Target: DUF503 domain-containing protein, from unclassified Candidatus Omnitrophota: MFVGCLKADIFIPYSRSLKDKRRVIRRIKHKVRNNFNVSVAEKPSDKWQTCELSFVCVNYAKDFVDKTISSIEKFISLDRDVQLVGIKIDVI
Starting binder, a nanobody numbered sequentially along its chain: QVQLVESGGGLVQVGGSLRLSCVVSGSVLNLPLLGWYRQAPGKRREMVADITLSGSTDYAGSVKGRFTISRDNAKKTSYLQMNNVKPEDTGVYYCRLFNFRSYWGQGTQVTVSS

The predicted pose of the binder on its target:
Amino acid sequence: MFVGCLKADIFIPYSRSLKDKRRVIRRIKHKVRNNFNVSVAEKPSDKWQTCELSFVCVNYAKDFVDKTISSIEKFISLDRDVQLVGIKIDVI
Amino acid sequence: QVQLVESGGGLVQVGGSLRLSCVVSGSVLNLPLLGWYRQAPGKRREMVADITLSGSTDYAGSVKGRFTISRDNAKKTSYLQMNNVKPEDTGVYYCRLFNFRSYWGQGTQVTVSS
């Protein structure tokens, strides 16, 4: 059994408020949950242009975990409202 | 301003090898997604390969096993190693940075001759 974790550090260039941030991040969470079988969590923060999102998946096939993680990273990298500024990946 | 400069294009024999380089310069913190695309005369620009910040890669089916994308984050450079080239690999090769939006290089010609 393999557990994959992706921590993504996100910058939101056009966010001008916490309301703007919530709208962008909610959209990203929704899209990821619709396309991937993962659990997603947002780190609490008062900063309105930055966000840390964590994604966790489990599978008995390591290749499936690796592909899920890389697909989420690419998905966020292609988003037109955010910039991916850091990542950390752990597979146990 | 962000600029992408390709190099390494030229004439290569069928079955031969060629290495393309793309240097990214300008005001960018990270290079989240780097890619190579190509366009043959009369055809649409198509994806060849891309590589994420973490090093995860994707390839078009027509080049898988023959081409390898890599990156050097310290040099802000992506590479496309083209091995066992075929006539259908002929075209203009463009590097792409996707960071919030797409940035493209001007392209470098690759010509595969028999």
């Amino acid at each position: 059994m393999f557990v994959g974790c992706l921590k993504a550090d996100i910058f939101i260039p056009y966010s001008r408020s916490l309301k703007d941030k919530r709208r962008v991040i909610r959209r990203i969470k929704h899209k990821v949950r619709n396309n991937f079988n993962v659990s997603v969590a947002e780190k609490p923060s008062d900063k309105w242009q930055t966000c840390e999102l964590s994604f966790v998946c489990v599978n008995y096939a390591k290749d499936f975990v690796d592909k899920t993680i890389s697909s989420i990273e690419k998905f966020i990298s292609l988003d037109r409202d955010v910039q991916l500024v850091g990542i950390k990946i752990d597979v146990i | 301003q962000v600029q992408l400069v390709e190099s390494g294009g030229g004439l290569v024999q069928v079955g031969g090898s060629l290495r393309l380089s793309c240097v990214v310069s300008g005001s960018v913190l990270n290079l989240p997604l780097l890619g190579w695309y190509r366009q043959a005369p009369g055809k649409r620009r198509e994806m060849v390969a891309d590589i994420t910040l973490s090093g995860s890669t994707d390839y078009a089916g027509s080049v898988k096993g023959r081409f390898t994308i890599s990156r050097d984050n310290a040099k802000k450079t992506s590479y496309l190693q083209m091995n066992n080239v075929k006539p259908e690999d002929t075209g203009v090769y463009y590097c792409r940075l996707f960071n919030f939006r797409s940035y493209w290089g001007q392209g470098t010609q690759v010509t595969v001759s028999s």

The structures and the binding verdicts here are all computed predictions, not laboratory measurements.

## Trial 1: positions 32, 53 and 54

The first variant carries Pro32→His/Leu53→Arg/Ser54→Ala, and is computed to be unfavorable, so the starting design stays the incumbent. Pro32, in CDR1, only grazes the target's Ser77 and Leu84. In CDR2, Leu53 and Ser54 both hydrogen-bond through their backbones to the target's helical Glu73, and Ser54 adds a side-chain bond. Alanine has no hydroxyl to keep that last bond, a likely cost. The variant's own interface is not predicted clearly enough to show more.

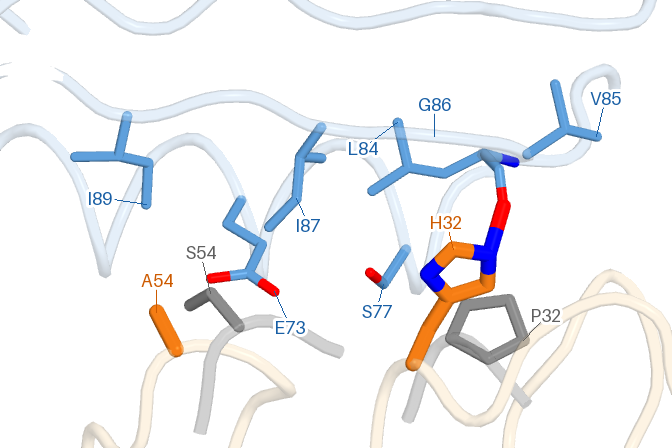
Pro32→His and Ser54→Ala, with the old side chains gray, the new ones orange and target residues including Glu73, Ser77, Leu84 and Ile87 blue. Each close-up shows one of several predicted models, with close polar atoms joined by dashes; the discussion ignores those that don't recur across predictions.

## Trial 2: positions 50, 54 and 98

Next comes Asp50→Thr/Ser54→Glu/Phe98→Pro, computed to be strongly unfavorable; the incumbent is unchanged. Asp50, in CDR2, forms a salt bridge with the target's Lys74, while Phe98, in CDR3, lies against Ser77, Leu78 and Arg80. Ser54 again bonds to Glu73. A glutamate at 54 would probably set two negative charges against each other. The model offers no dependable interface for this variant, so the three effects cannot be separated.

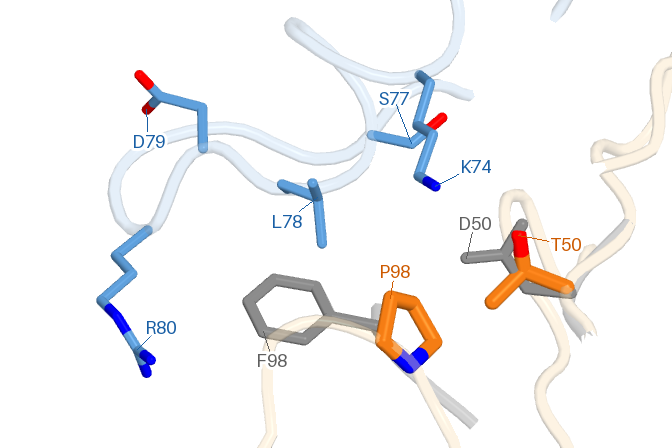
Phe98→Pro and Asp50→Thr, laid onto the earlier design's pose, near the target's Lys74, Ser77, Leu78, Asp79 and Arg80.

## Trial 3: positions 32, 52 and 101

With Pro32→Gln/Thr52→Asn/Arg101→Gln, the variant is computed to be highly unfavorable, and the incumbent remains. Thr52, in CDR2, hydrogen-bonds to the target's Glu73 and rests against Glu73 and Lys74. Pro32 has only slight contact, and Arg101, in CDR3, has no lasting one. Thr52 therefore had the most to lose, but with no reliable interface predicted for the variant, the contacts do not settle the cause.

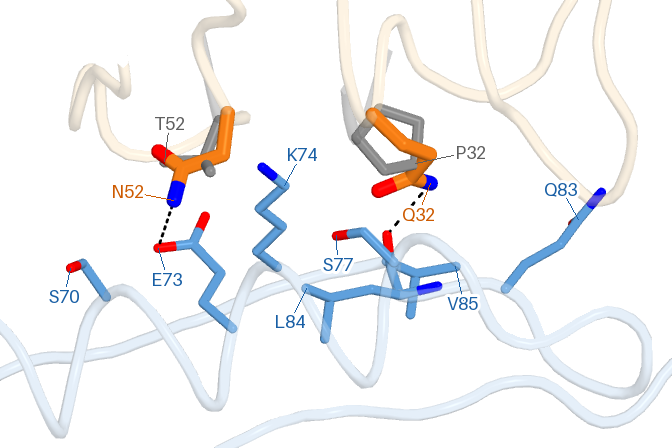
Thr52→Asn and Pro32→Gln, with target residues including Ser70, Glu73, Lys74, Ser77 and Leu84.

## Trial 4: positions 30, 52 and 98

Asn30→Gln/Thr52→Ser/Phe98→Tyr is computed to be neither favorable nor unfavorable, about level with the incumbent, which stays. In CDR1, Asn30's side chain hydrogen-bonds to the backbone of the target's Val85; Gln30 keeps the packing but not the bond. Ser52 keeps the bond to Glu73 and loses contact with Lys74. Tyr98 gives up Arg80 but stays on Ser77 and Leu78, and its side chain gains a bond to Leu78's backbone. The gains and losses may roughly cancel.

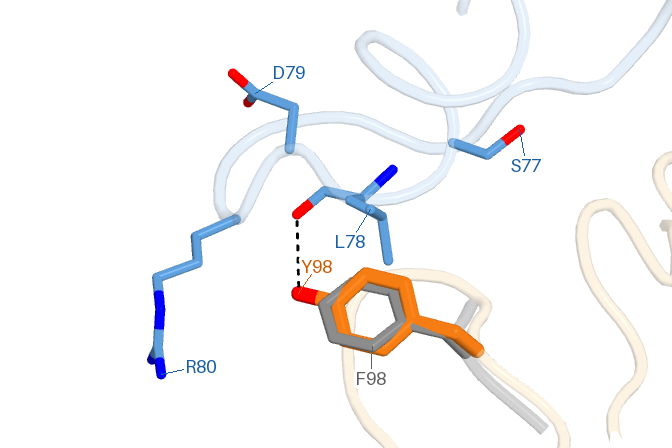
Phe98→Tyr beside the target's Ser77, Leu78, Asp79 and Arg80.

## Trial 5: position 100

A single replacement, Phe100→Glu, is computed to be favorable, and this variant becomes the incumbent. Phe100, in CDR3, packs on the target's Pro13, Tyr14, Arg80 and Asp81. Glu100 instead hydrogen-bonds to Tyr14 and Gln83 and lies against Arg80 and Gln83. Nearby, Phe98 gives up its contacts with Ser77 and Arg80. A polar side chain probably suits this mostly polar stretch better than an aromatic ring.

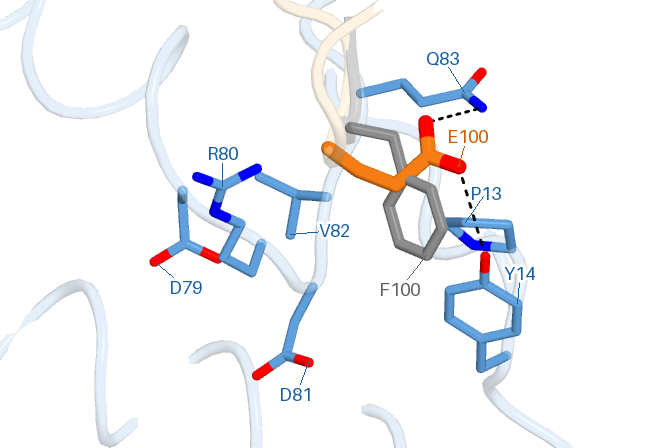
Phe100→Glu, with target residues including Pro13, Tyr14, Arg80 and Gln83.

## Trial 6: positions 30, 54 and 102

Built on Glu100, the variant Asn30→Arg/Ser54→Thr/Ser102→Ala is computed to be strongly unfavorable and is not carried forward. Asn30 still bonds to Val85's backbone in the incumbent, and Ser54 still makes its two bonds to the target's Glu73. Ser102, in CDR3, has no steady partner. Threonine keeps a hydroxyl, so the loss of that group cannot be the explanation at 54. The variant's interface is too uncertain to assign blame.

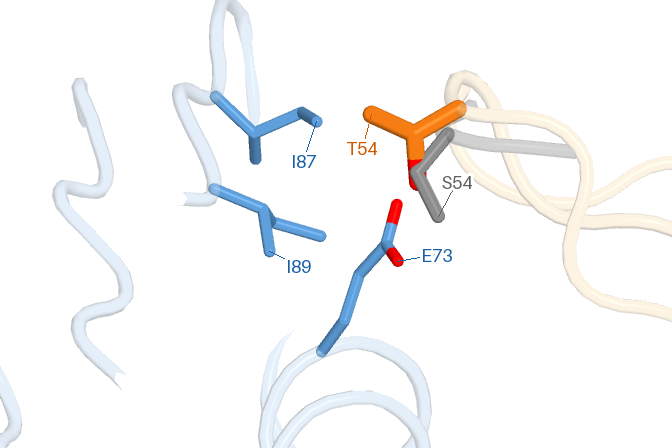
Ser54→Thr, laid onto the earlier design's pose, near the target's Glu73, Ile87 and Ile89.

## Trial 7: positions 98, 99 and 100

Three neighbors in CDR3 change together: Phe98→Leu/Asn99→Arg/Glu100→Leu. The result is computed to be unfavorable, and the incumbent holds. Leu98 still packs on the target's Leu78, and Arg99 adds a hydrogen bond to Gln83, which Asn99 only packed against. Leu100, however, trades Glu100's bonds to Tyr14 and Gln83 for packing on Pro13, Val82 and Gln83. Losing those polar contacts may outweigh the gains, though the edits were made together.

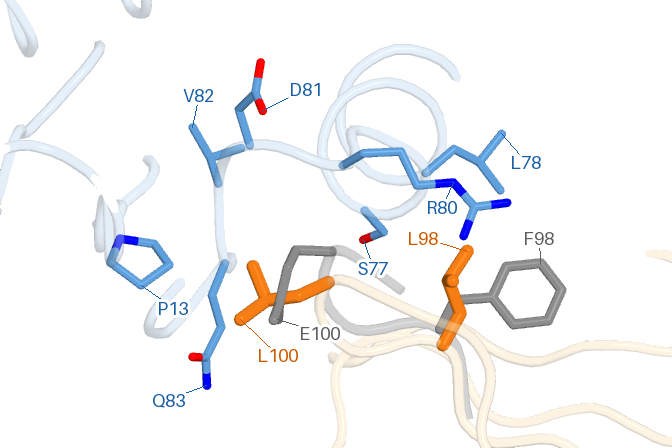
Glu100→Leu and Phe98→Leu, with target residues including Pro13, Leu78, Arg80, Val82 and Gln83.

## Trial 8: positions 53, 54 and 100

The variant with Leu53→His/Ser54→Met/Glu100→Asn is computed to be very unfavorable; the incumbent stays in place. Leu53 has its backbone bond to the target's Glu73 and packs on Ile87, a strand residue. Methionine at 54 cannot replace serine's side-chain bond to Glu73, which may be part of the trouble. No trustworthy interface is predicted, so Asn100 cannot be judged from this combination.

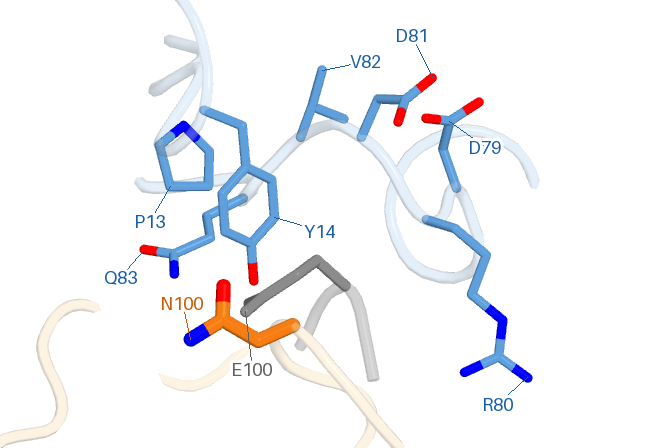
Glu100→Asn, laid onto the earlier design's pose, with target residues including Pro13, Tyr14, Arg80, Val82 and Gln83.

## Trial 9: positions 98, 99 and 102

Phe98→Val/Asn99→Leu/Ser102→Asp is computed to be favorable and becomes the new incumbent. Val98 keeps the packing on the target's Leu78, and Leu99 keeps that on Gln83. The new element is Asp102, which forms a salt bridge with Arg80, a sensible pairing of opposite charges. Meanwhile Glu100 loses its hydrogen bonds to Tyr14 and Gln83 and its contact with Arg80. The contacts cannot divide the credit among the three replacements.

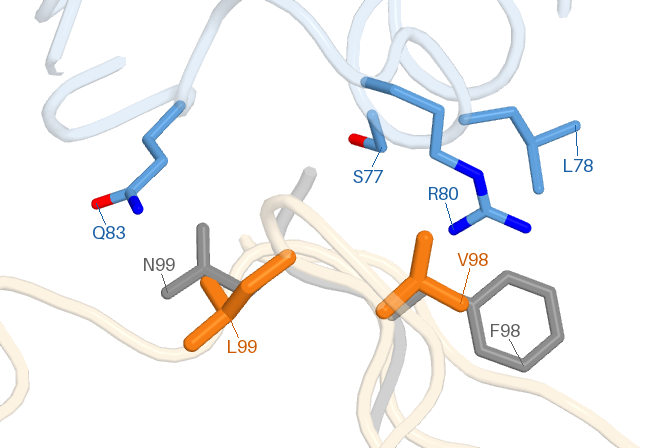
Phe98→Val and Asn99→Leu near the target's Ser77, Leu78, Arg80 and Gln83.

## Trial 10: positions 33, 54 and 56

On this new background, Leu33→Tyr/Ser54→Val/Ser56→Asn is computed to be strongly unfavorable, leaving the incumbent as it was. Leu33, in CDR1, packs on the target's helical Ser77 and Leu78. Ser56, in CDR2, has only a glancing contact with Ser70. Valine at 54 lacks the hydroxyl that bonds to Glu73, a plausible loss, but the bulkier Tyr33 could matter too. The variant's interface is not resolved with confidence.

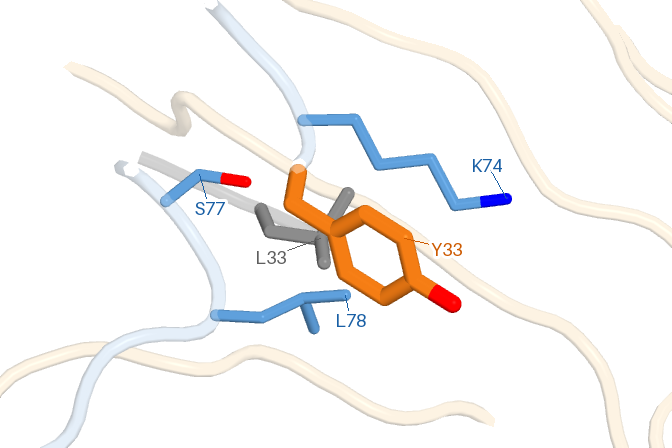
Leu33→Tyr beside the target's Lys74, Ser77 and Leu78.

## Trial 11: positions 33, 53 and 98

Leu33→Ala/Leu53→Phe/Val98→Leu is likewise computed to be highly unfavorable, and the incumbent is retained. Leu53 packs on the target's Gly86 and Ile87 as well as bonding to Glu73, and Val98 sits on Leu78. Alanine is much smaller than leucine, so position 33 probably loses some of its cover over Ser77 and Leu78. With no clear interface predicted, that remains only one candidate among three.

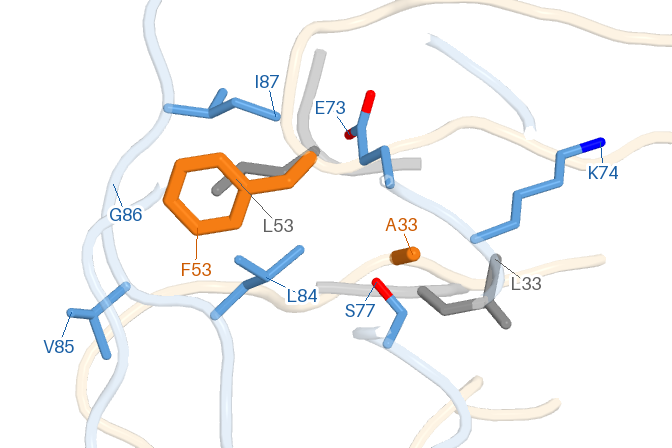
Leu53→Phe and Leu33→Ala, with target residues including Glu73, Ser77, Leu78's neighbor Lys74, Gly86 and Ile87.

## Trial 12: positions 56, 58 and 98

The variant Ser56→Gly/Asp58→Thr/Val98→Thr is computed to be strongly unfavorable, so nothing is carried forward. Asp58, in CDR2, has a salt bridge with the target's Lys74; Thr58 manages only a hydrogen bond. Gly56 has no steady contact, while Thr98 still packs on Leu78. Elsewhere, Leu29 loses Phe11 and Leu53 loses Gly86. The missing negative charge at 58 likely contributes, alongside the other changes.

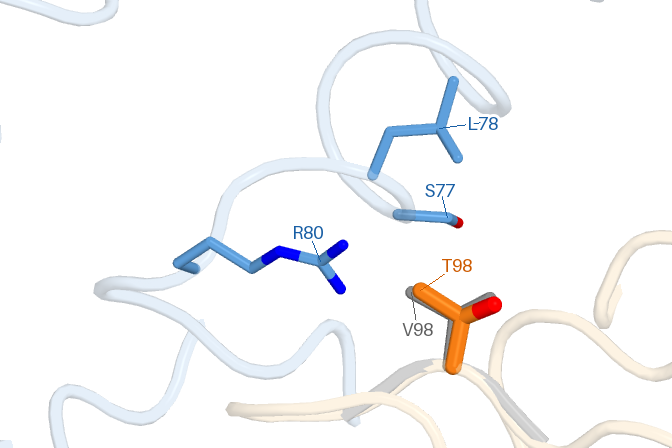
Val98→Thr beside the target's Ser77, Leu78 and Arg80.

## Trial 13: position 54

Ser54→Pro, made alone, is computed to be very unfavorable; the incumbent stands. Ser54 holds the target's Glu73 through both its backbone and its side chain. Proline has neither a hydroxyl nor a backbone N–H, so it probably cannot preserve that pair of bonds. The predicted interface is too unsure to check this directly, but here no other replacement shares the blame.

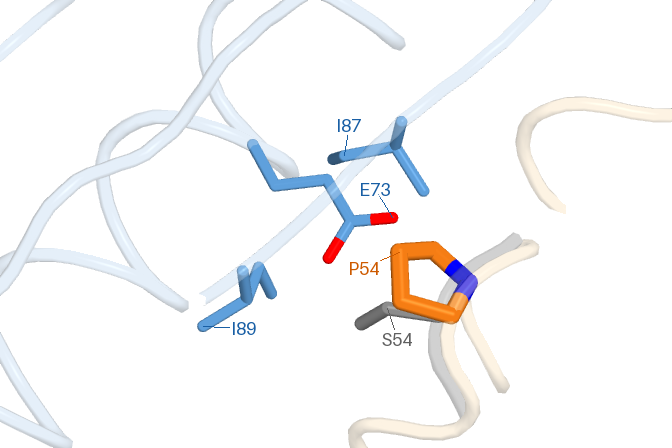
Ser54→Pro, laid onto the earlier design's pose, near the target's Glu73, Ile87 and Ile89.

## Trial 14: position 98

Val98→Leu on its own is computed to be unfavorable, and the incumbent keeps its valine. Both side chains are greasy, and both pack on the target's Leu78. Leucine is slightly larger, but the listed contacts are the same before and after, so they do not explain the difference.

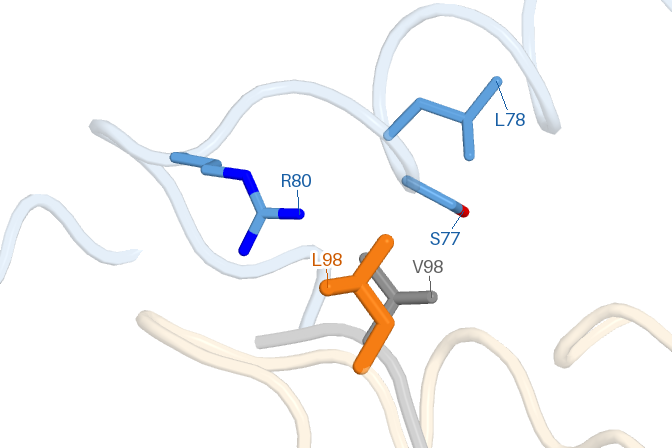
Val98→Leu beside the target's Ser77, Leu78 and Arg80.

## Trial 15: position 50

Another lone replacement, Asp50→Asn, is computed to be strongly unfavorable and is dropped. The two side chains are similar in size, but asparagine is neutral. Asp50's salt bridge with the target's Lys74 depends on its negative charge, and losing it is the likely reason, although the variant's interface is not predicted firmly.

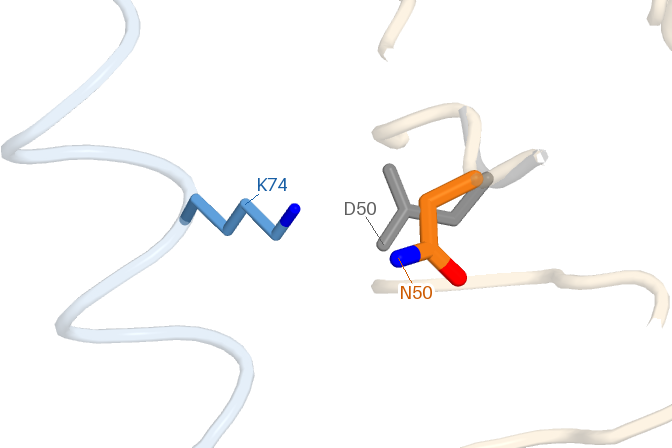
Asp50→Asn, laid onto the earlier design's pose, near the target's Lys74.

## Trial 16: positions 30, 98 and 100

Asn30→Ile/Val98→Tyr/Glu100→Asn is computed to be favorable and replaces the incumbent. Ile30 loses the bond to Val85's backbone but still packs on that target residue. Tyr98 covers Ser77 and Leu78 and bonds to Leu78's backbone. Asn100's side chain bonds to Gln83 and to the backbones of Arg80 and Val82, where Glu100 had only touched Tyr14. Leu29 gives up Phe11 and Val85, and the binder's Arg96 no longer sits close to the like-charged Arg80. The added polar contacts in CDR3 probably help, but the replacements are not separated.

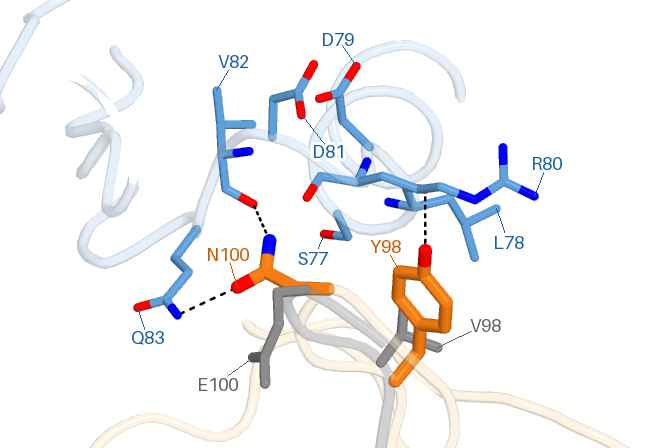
Glu100→Asn and Val98→Tyr, with target residues including Ser77, Leu78, Arg80, Val82 and Gln83.

## Trial 17: positions 50, 56 and 100

Asp50→Ala/Ser56→Thr/Asn100→Tyr is computed to be strongly unfavorable, and the incumbent remains. Ala50 touches nothing steadily, so the salt bridge with the target's Lys74 is gone. Tyr100 swaps all of Asn100's hydrogen bonds for packing on Pro13 and Tyr14, and Tyr98 loses its bond to Leu78. Thr56 packs on Ser70, and Asp102 pairs with Arg80, but these gains apparently do not make up for the lost polar contacts.

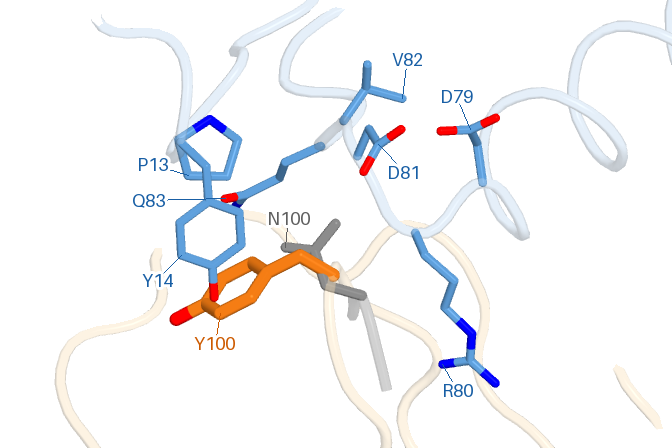
Asn100→Tyr, with target residues including Pro13, Tyr14, Arg80, Val82 and Gln83.

## Trial 18: positions 54, 58 and 99

The variant carrying Ser54→Met/Asp58→Ser/Leu99→Tyr is computed to be very unfavorable and goes no further. Asp58 now bridges both Lys67 and Lys74 on the target's helix, and Leu99 packs on Gln83. Methionine cannot make serine's side-chain bond to Glu73, and Ser58 carries no charge; either loss could matter. No convincing interface is predicted to tell them apart.

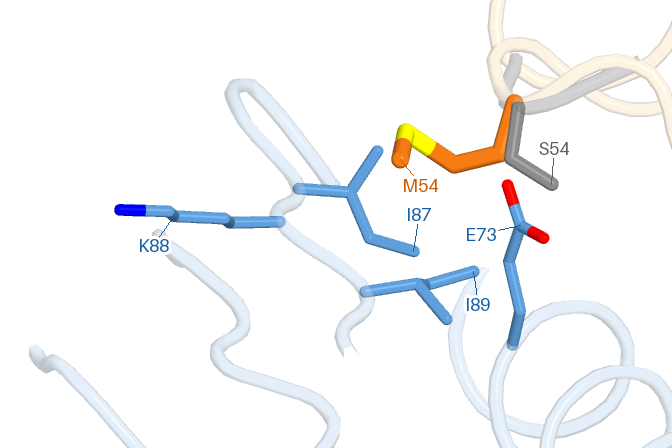
Ser54→Met, laid onto the earlier design's pose, near the target's Glu73, Ile87, Lys88 and Ile89.

## Trial 19: position 58

Asp58→Ser alone is computed to be unfavorable, and the incumbent is kept. Ser58 retains a hydrogen bond to the target's Lys74 but loses the salt bridges with Lys67 and Lys74. Ser54 gains packing on Ile87, which does not appear to compensate. A neutral side chain is probably a weaker match for two lysines.

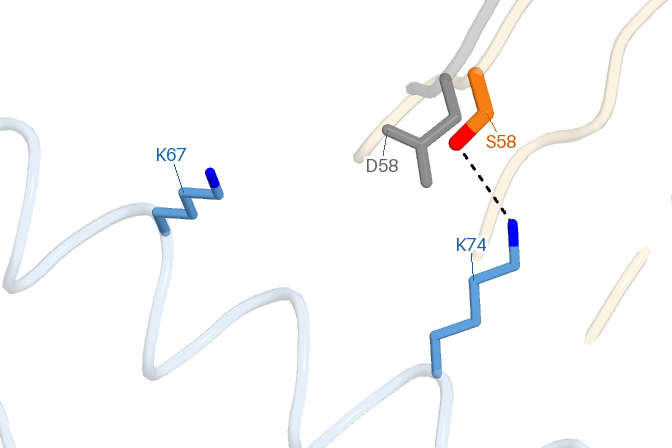
Asp58→Ser beside the target's Lys67 and Lys74.

## What this target wants from a binder

The best design overall is the variant from trial 16, computed to be far more favorable than the start, with a predicted interface of moderate confidence: QVQLVESGGGLVQVGGSLRLSCVVSGSVLILPLLGWYRQAPGKRREMVADITLSGSTDYAGSVKGRFTISRDNAKKTSYLQMNNVKPEDTGVYYCRLYLNRDYWGQGTQVTVSS

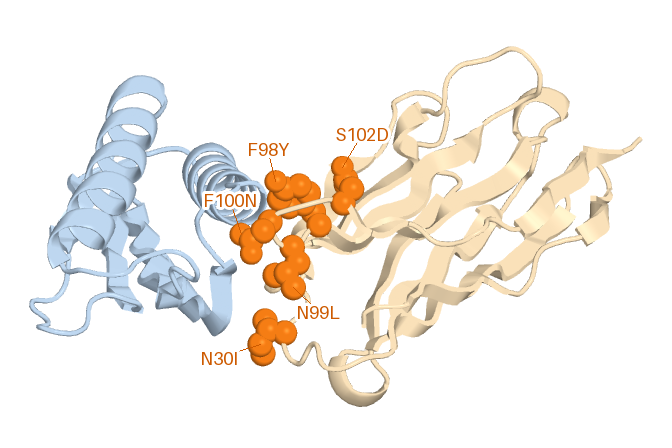
The whole final complex, with the target pale blue, the binder pale orange and the side chains that differ from the start as orange spheres.

The predictions favor a CDR2 loop that answers the charges on the target's helix. Position 50 wants aspartate facing Lys74: even asparagine alone does badly. Position 58 also wants aspartate, near Lys67 and Lys74, though serine there costs less. Position 54 is best left as serine, bonded to Glu73; proline fails alone, and every other replacement tried there fails in company. Leu53 and Leu33 are also best kept, on less certain evidence, since their replacements were never tested alone.

In CDR3, position 100 favors a polar side chain near Arg80, Val82 and Gln83. Glutamate beats phenylalanine alone, and asparagine does well in one combination but not in another; leucine and tyrosine appear only in losing variants. Position 98 should cover Leu78, with tyrosine in the best design, but packing alone is no guarantee, as leucine shows. Leucine at 99 and isoleucine at 30 arrive in winning combinations, so their own shares are unknown. Above all, the predictions advise against giving up the negative charges that face the target's lysines.